# Fitting a minibinder to a rubredoxin-like domain

Our target is a rubredoxin-like domain-containing protein from unclassified Theionarchaea, possibly just one domain of it: MVTAYECESCYTVVYTEGKEKPFCPICRGRMLEKEESIPKKAKKITCPKCDREFYMMREPFKCPFCDYNFSLGTYW

Our starting design is a helical minibinder: SNRLFRIIIELSREIINILRNGESRGEAERLLRIIIEIFRELRKRAKSKKPRDYYEIFIETLERMLKRGNYEGIVRLLEEIIDIFAAA

The two are predicted to dock like this:
Amino acid sequence: MVTAYECESCYTVVYTEGKEKPFCPICRGRMLEKEESIPKKAKKITCPKCDREFYMMREPFKCPFCDYNFSLGTYW
Amino acid sequence: SNRLFRIIIELSREIINILRNGESRGEAERLLRIIIEIFRELRKRAKSKKPRDYYEIFIETLERMLKRGNYEGIVRLLEEIIDIFAAA
């Protein structure tokens, strides 16, 4: 079962099959469960540190579960 | 460049200090609009998709929070921005 979570501060949405409640991968804000089906265009993301999987429509800054920094290695 | 990133970090720290000390929100907003303009310039100069996407997310999220008066969210996002660019 895929559950949608929405950040109360920036409205970022994370979709996950896991039971662990995420923090916002953009602003680290509190996320609340939302009734929403996963969009077809959502991209699957696997955290290289904790191996947890989640889906988003945008690029994450940090892992919503372990705080791994996805911006590492970015050519700015 | 790294110079613009240092300016973003310094301005972000100043804005956080102003907001946490209950000082002038007008001054914090002025500095925040400078940060947003820097991100717009960086987005214009970006040579690849990932940094361009990040700059766009920063701009959109800061503008939304500012429009709604979500100063607590602004402080939190600026802390993330500092962490990202300090690691850059």

The site is mostly loops. The binder's third and fourth helices face the target's hydrophobic Ile26, Cys27, Phe61 and Trp76, with charged Arg58, Glu59 and Lys62 nearby and Tyr11 on a strand. Every structure and outcome here is computed rather than measured. We compare each candidate with the reference, the best design up to that point.

## Around the target's Glu59 and Phe61

We begin with D53E+L77M, which ranks higher and becomes the reference. The binder's Glu53 still sits near the like charge of target Glu59, but now packs against that residue and hydrogen-bonds to its backbone. On helix 4, Met77 keeps leucine's contacts with target Ile26 and Cys27 and also reaches Phe61. Extra reach may help at either position; we cannot separate the two.

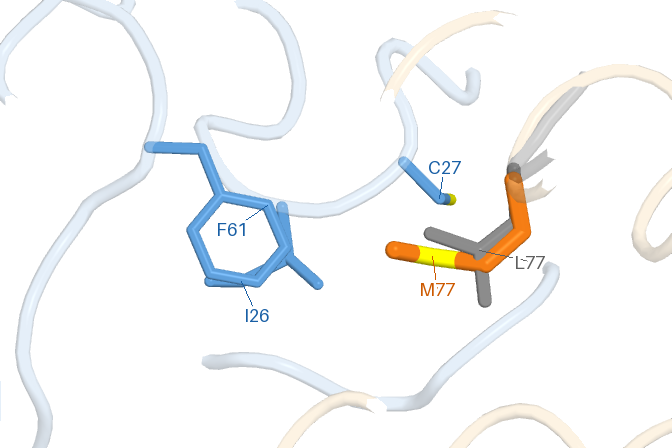
L77M beside target Ile26, Cys27 and Phe61, with the old side chain gray, the new one orange and target residues blue. In every panel, a dashed line is a polar contact in that particular model; the text counts only contacts that most of the models share.

K49R+E53R brings a large predicted loss. Binder position 49 leaves the like charge of target Lys43, and Arg53 forms a salt bridge with target Glu59. That sounds attractive, but the backbone hydrogen bond goes, and binder Ile57 loses the target's Arg58 and Phe61. Better charge pairing apparently cannot make up for that, though neither change is tested alone.

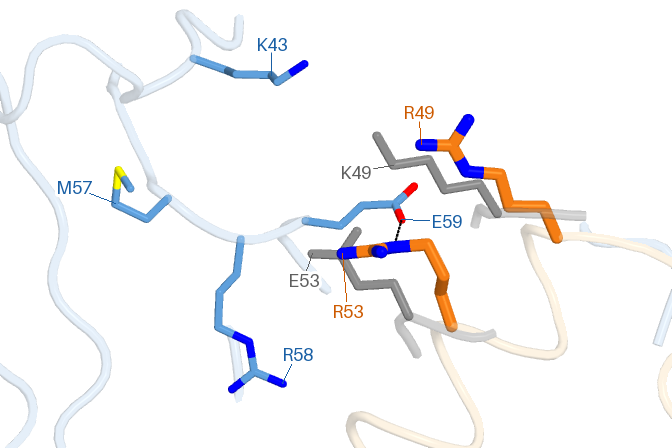
K49R+E53R with target Lys43, Met57, Arg58 and Glu59.

With F58M, the modelled interaction gets stronger, and we carry the change forward. Methionine lies against target Phe61 just as phenylalanine did, while binder Glu80 adds packing with target Lys62. A flexible chain may fit the ring better, but the contacts offer little explanation.

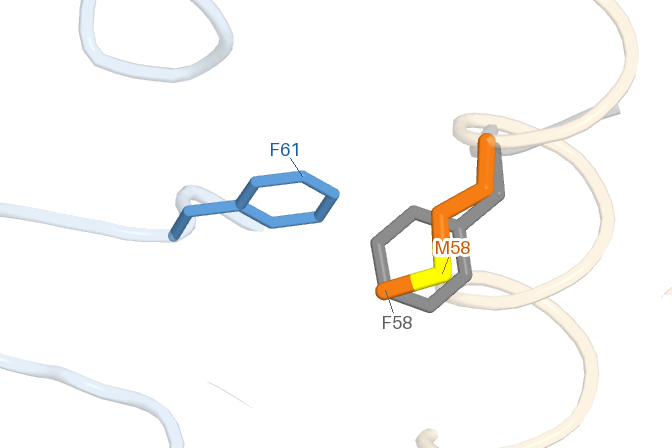
F58M beside target Phe61.

T61M ranks far lower. The binder's Thr61 only grazes target Cys10 and Ile26, and with methionine there is no reliable model of the complex. Perhaps the space is too tight for a longer side chain.

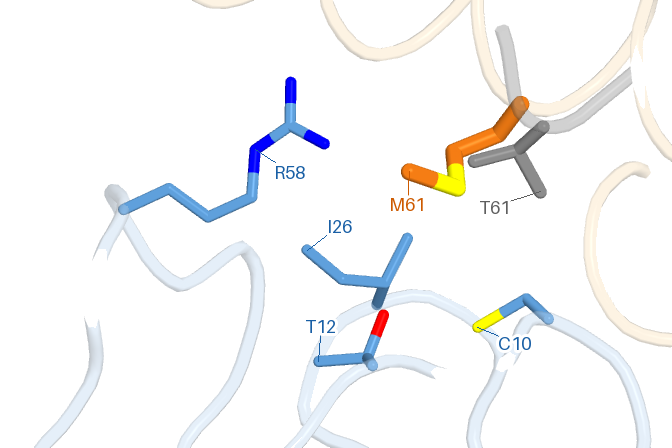
T61M with target Cys10, Thr12, Ile26 and Arg58.

E80V is predicted to be advantageous and joins the reference. This helix 4 position gives up its salt bridge with target Lys62, keeps Cys27 and Arg28, and gains Phe61. Elsewhere, binder Lys50 picks up a hydrogen bond to target Thr74. A compact nonpolar group seems to suit this spot better than a charge.

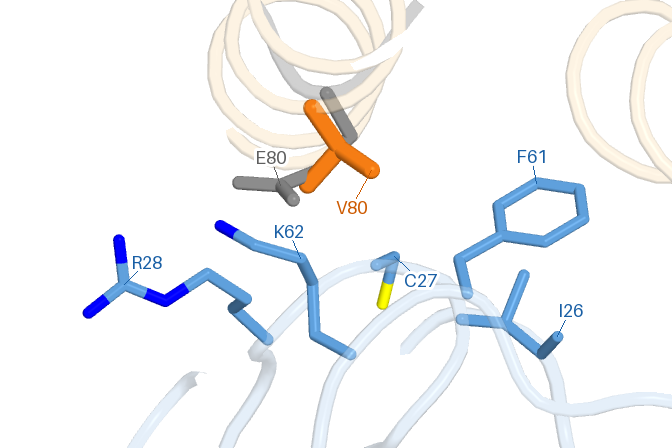
E80V among target Ile26, Cys27, Arg28, Phe61 and Lys62.

## The target's Trp76 and Tyr11

F85L leaves the ranking about the same, so we keep phenylalanine. Its ring rests against target Trp76, whereas leucine makes no lasting contact. Several other binder residues surround that tryptophan, which may make this one dispensable.

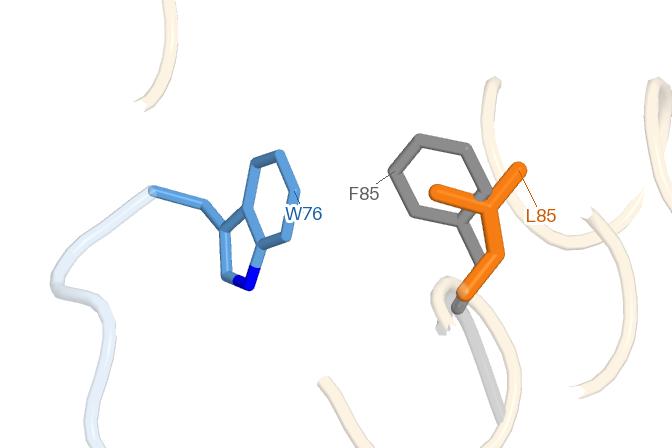
F85L near target Trp76.

Y54R is expected to hurt. The binder's Tyr54 lies against target Glu59, Phe61, Ser71 and Trp76. Arginine retains both aromatic partners and adds a salt bridge to Glu59 and a hydrogen bond to the Tyr75 backbone. But it loses Ser71, and binder Lys50 and Pro51 let go of the target loop carrying Phe70 and Thr74. The tyrosine ring probably helps seat this whole end of helix 3.

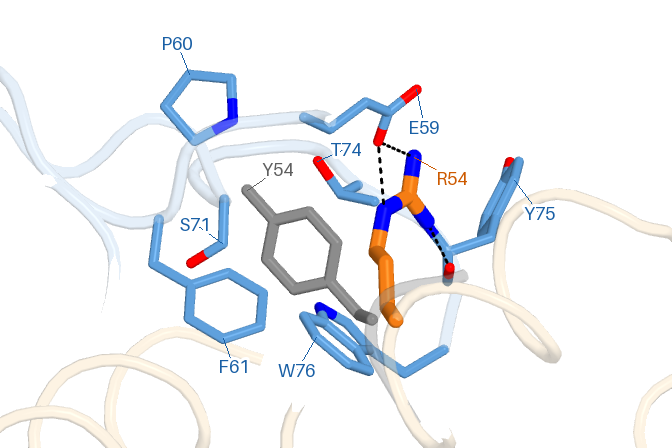
Y54R with target Glu59, Phe61, Ser71, Tyr75 and Trp76.

R68L is predicted to be tolerated, and the reference stands. At the far end of helix 3, arginine both packs against and hydrogen-bonds to target Tyr11; leucine merely brushes it. That contact appears to contribute little.

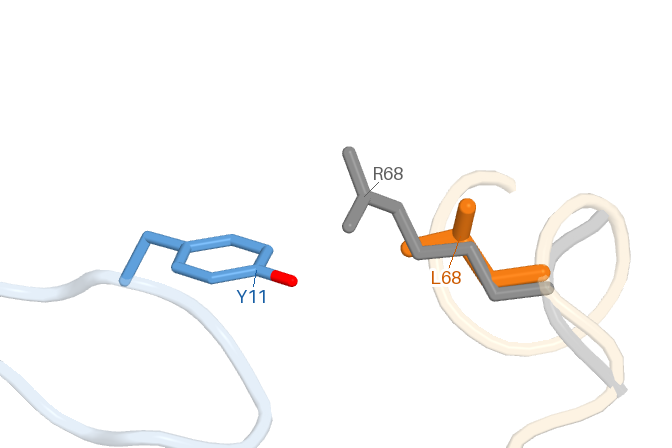
R68L beside target Tyr11.

Y55F makes no real difference to the ranking and is not adopted. Either binder ring leans on target Trp76, suggesting that the hydroxyl is unnecessary.

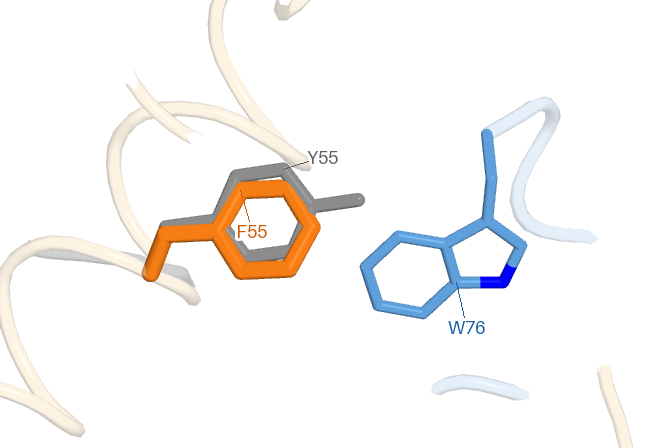
Y55F beside target Trp76.

For I84W, the modelled interaction gets weaker. Tryptophan keeps isoleucine's contacts with target Phe61, Ser71 and Trp76, adds Phe70 and Thr74, and makes a backbone hydrogen bond with Ser71. Meanwhile, binder Lys50 loses its hydrogen bonds to Phe70 and Thr74, and Pro51 loses Thr74. The big ring seems to win its contacts at its neighbors' expense.

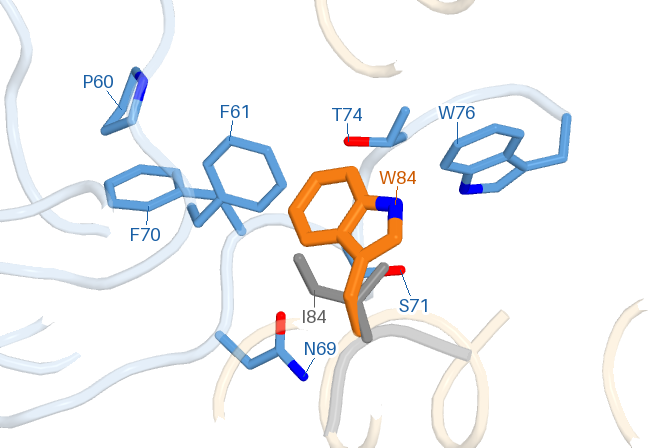
I84W with target Phe61, Phe70, Ser71, Thr74 and Trp76.

R68F ranks about level with the reference, so arginine stays. We might imagine phenylalanine stacking on target Tyr11, but it finds no stable contact. As with leucine, giving up arginine's interactions seems to cost little.

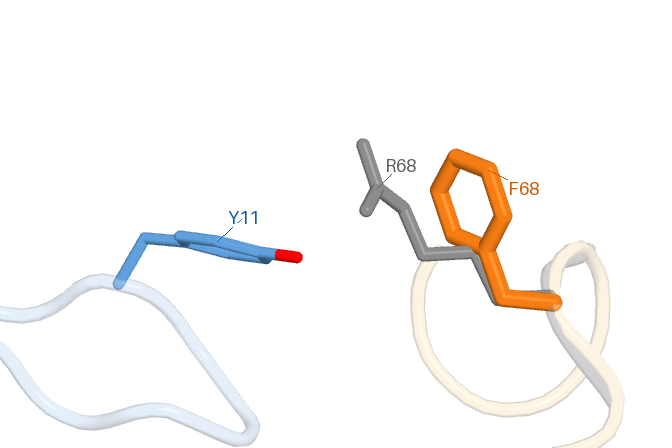
R68F near target Tyr11.

## The polar rim

R64K+D83E is predicted to be neutral, and we leave it behind. The binder's Arg64 hydrogen-bonds to the backbone of target Cys10 and packs with Tyr11, while lysine hardly reaches Cys10. Glu83 preserves aspartate's salt bridge with target Lys62 but approaches the like-charged Asp67. These edges look forgiving, although opposing effects could be cancelling.

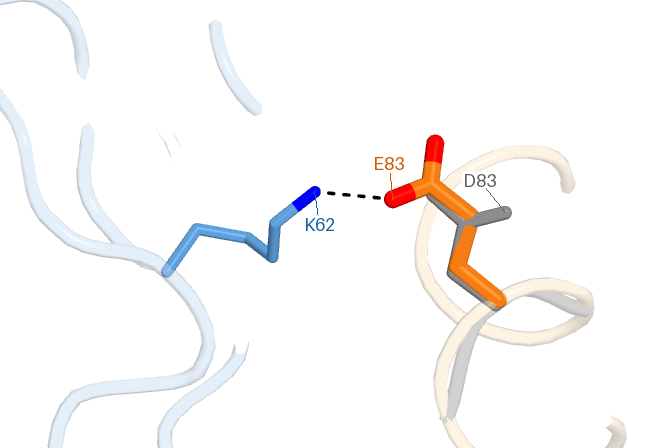
D83E beside target Lys62.

K50P is a predicted loss. The binder's lysine hydrogen-bonds to target Thr74 and the Phe70 backbone; proline, with no donor, does neither. Binder Tyr54 also loses its hydrogen bond to the backbone of target Pro60. The missing bonds may be responsible, as may proline's constraint on helix 3.

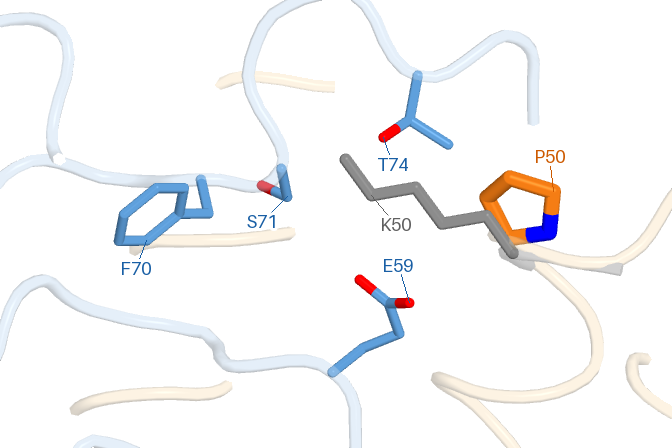
K50P with target Glu59, Phe70, Ser71 and Thr74.

## The surface from the target's Ile26 to Ser71

M77W is predicted to be severely damaging. Tryptophan touches the same target residues as methionine: Ile26, Cys27 and Phe61. However, binder Val80 loses Phe61, and Lys50 loses Thr74. A rigid double ring probably crowds a space that leucine and methionine can fit.

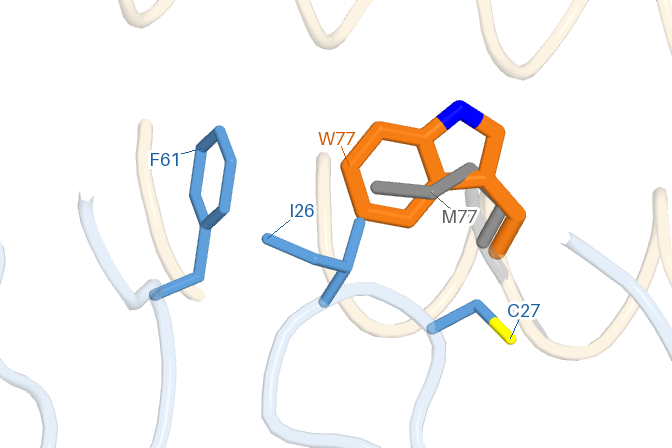
M77W against target Ile26, Cys27 and Phe61.

I57W also ranks far lower. Again the target partners are unchanged, here Ile26, Arg58 and Phe61, and the losses appear nearby: binder Glu53 comes away from target Glu59, and Lys50 from Thr74. The added bulk may be nudging helix 3 out of place.

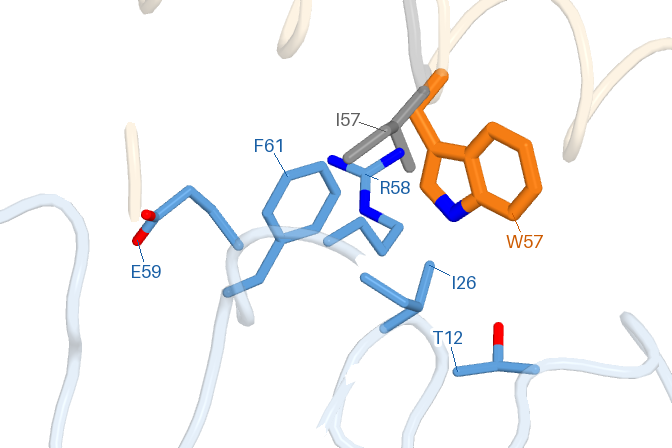
I57W with target Ile26, Arg58, Glu59 and Phe61.

With R68I+I84S, the modelled interaction gets much weaker. Binder Ile68 drops the contact with target Tyr11. Ser84 hydrogen-bonds to target Ser71 but abandons Phe61 and Trp76, and binder Lys50 and Ala88 lose their hold on the Phe70–Trp76 stretch. Since position 68 tolerated other changes, we suspect the lost hydrophobic packing at 84, though this pair cannot prove it.

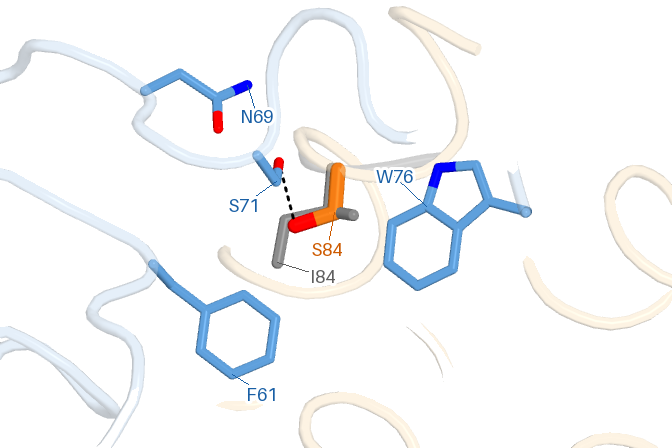
I84S with target Phe61, Asn69, Ser71 and Trp76.

V80Y is expected to hurt badly. Tyrosine hydrogen-bonds to target Asn69, Ser71 and the Phe61 backbone, but leaves Cys27 and Arg28, where valine rests. Binder Met65 and Arg76 also lose target Ser9 and Gly29, respectively. The ring seems too large for valine's niche, and its new bonds do not appear to compensate.

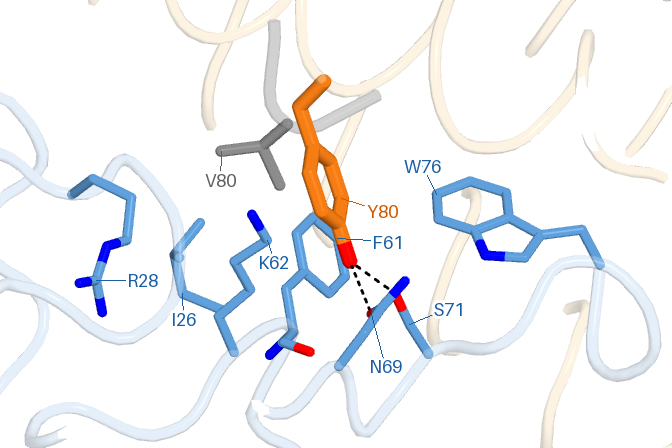
V80Y with target Arg28, Phe61, Lys62, Asn69 and Ser71.

## The design as a whole

The best design carries D53E+F58M+L77M+E80V. It ranks far higher than the start, and its interface is modelled with confidence.

Here is its sequence: SNRLFRIIIELSREIINILRNGESRGEAERLLRIIIEIFRELRKRAKSKKPREYYEIMIETLERMLKRGNYEGIVRMLEVIIDIFAAA

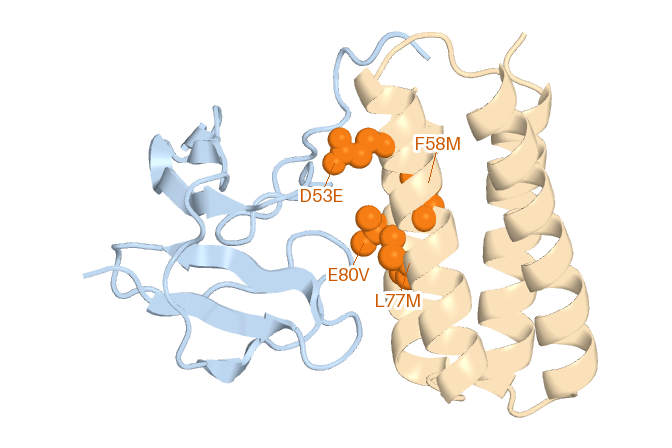
The final complex, with the target pale blue, the binder pale orange and side chains that differ from the start as orange spheres.

So what does this target want? The predictions favor medium-sized nonpolar side chains around its Ile26, Cys27 and Phe61: the binder's Ile57, Met58, Met77, Val80 and Ile84. They favor keeping the binder's Tyr54 against target Phe61 and Trp76, Lys50 as a hydrogen-bond donor to the Phe70–Thr74 loop, and a small residue at 61. Binder Glu53 belongs to the favored combination despite the target's nearby negative charge. Binder positions 55, 68 and 85 look more permissive, and 64 and 83 accept conservative changes together.

The predictions argue against tryptophan at binder positions 57, 77 and 84, tyrosine at 80, methionine at 61, arginine at 54, proline at 50 and, less certainly, serine at 84. Above all, they favor a snug hydrophobic fit that leaves neighboring contacts intact over an extra salt bridge or hydrogen bond that disturbs them.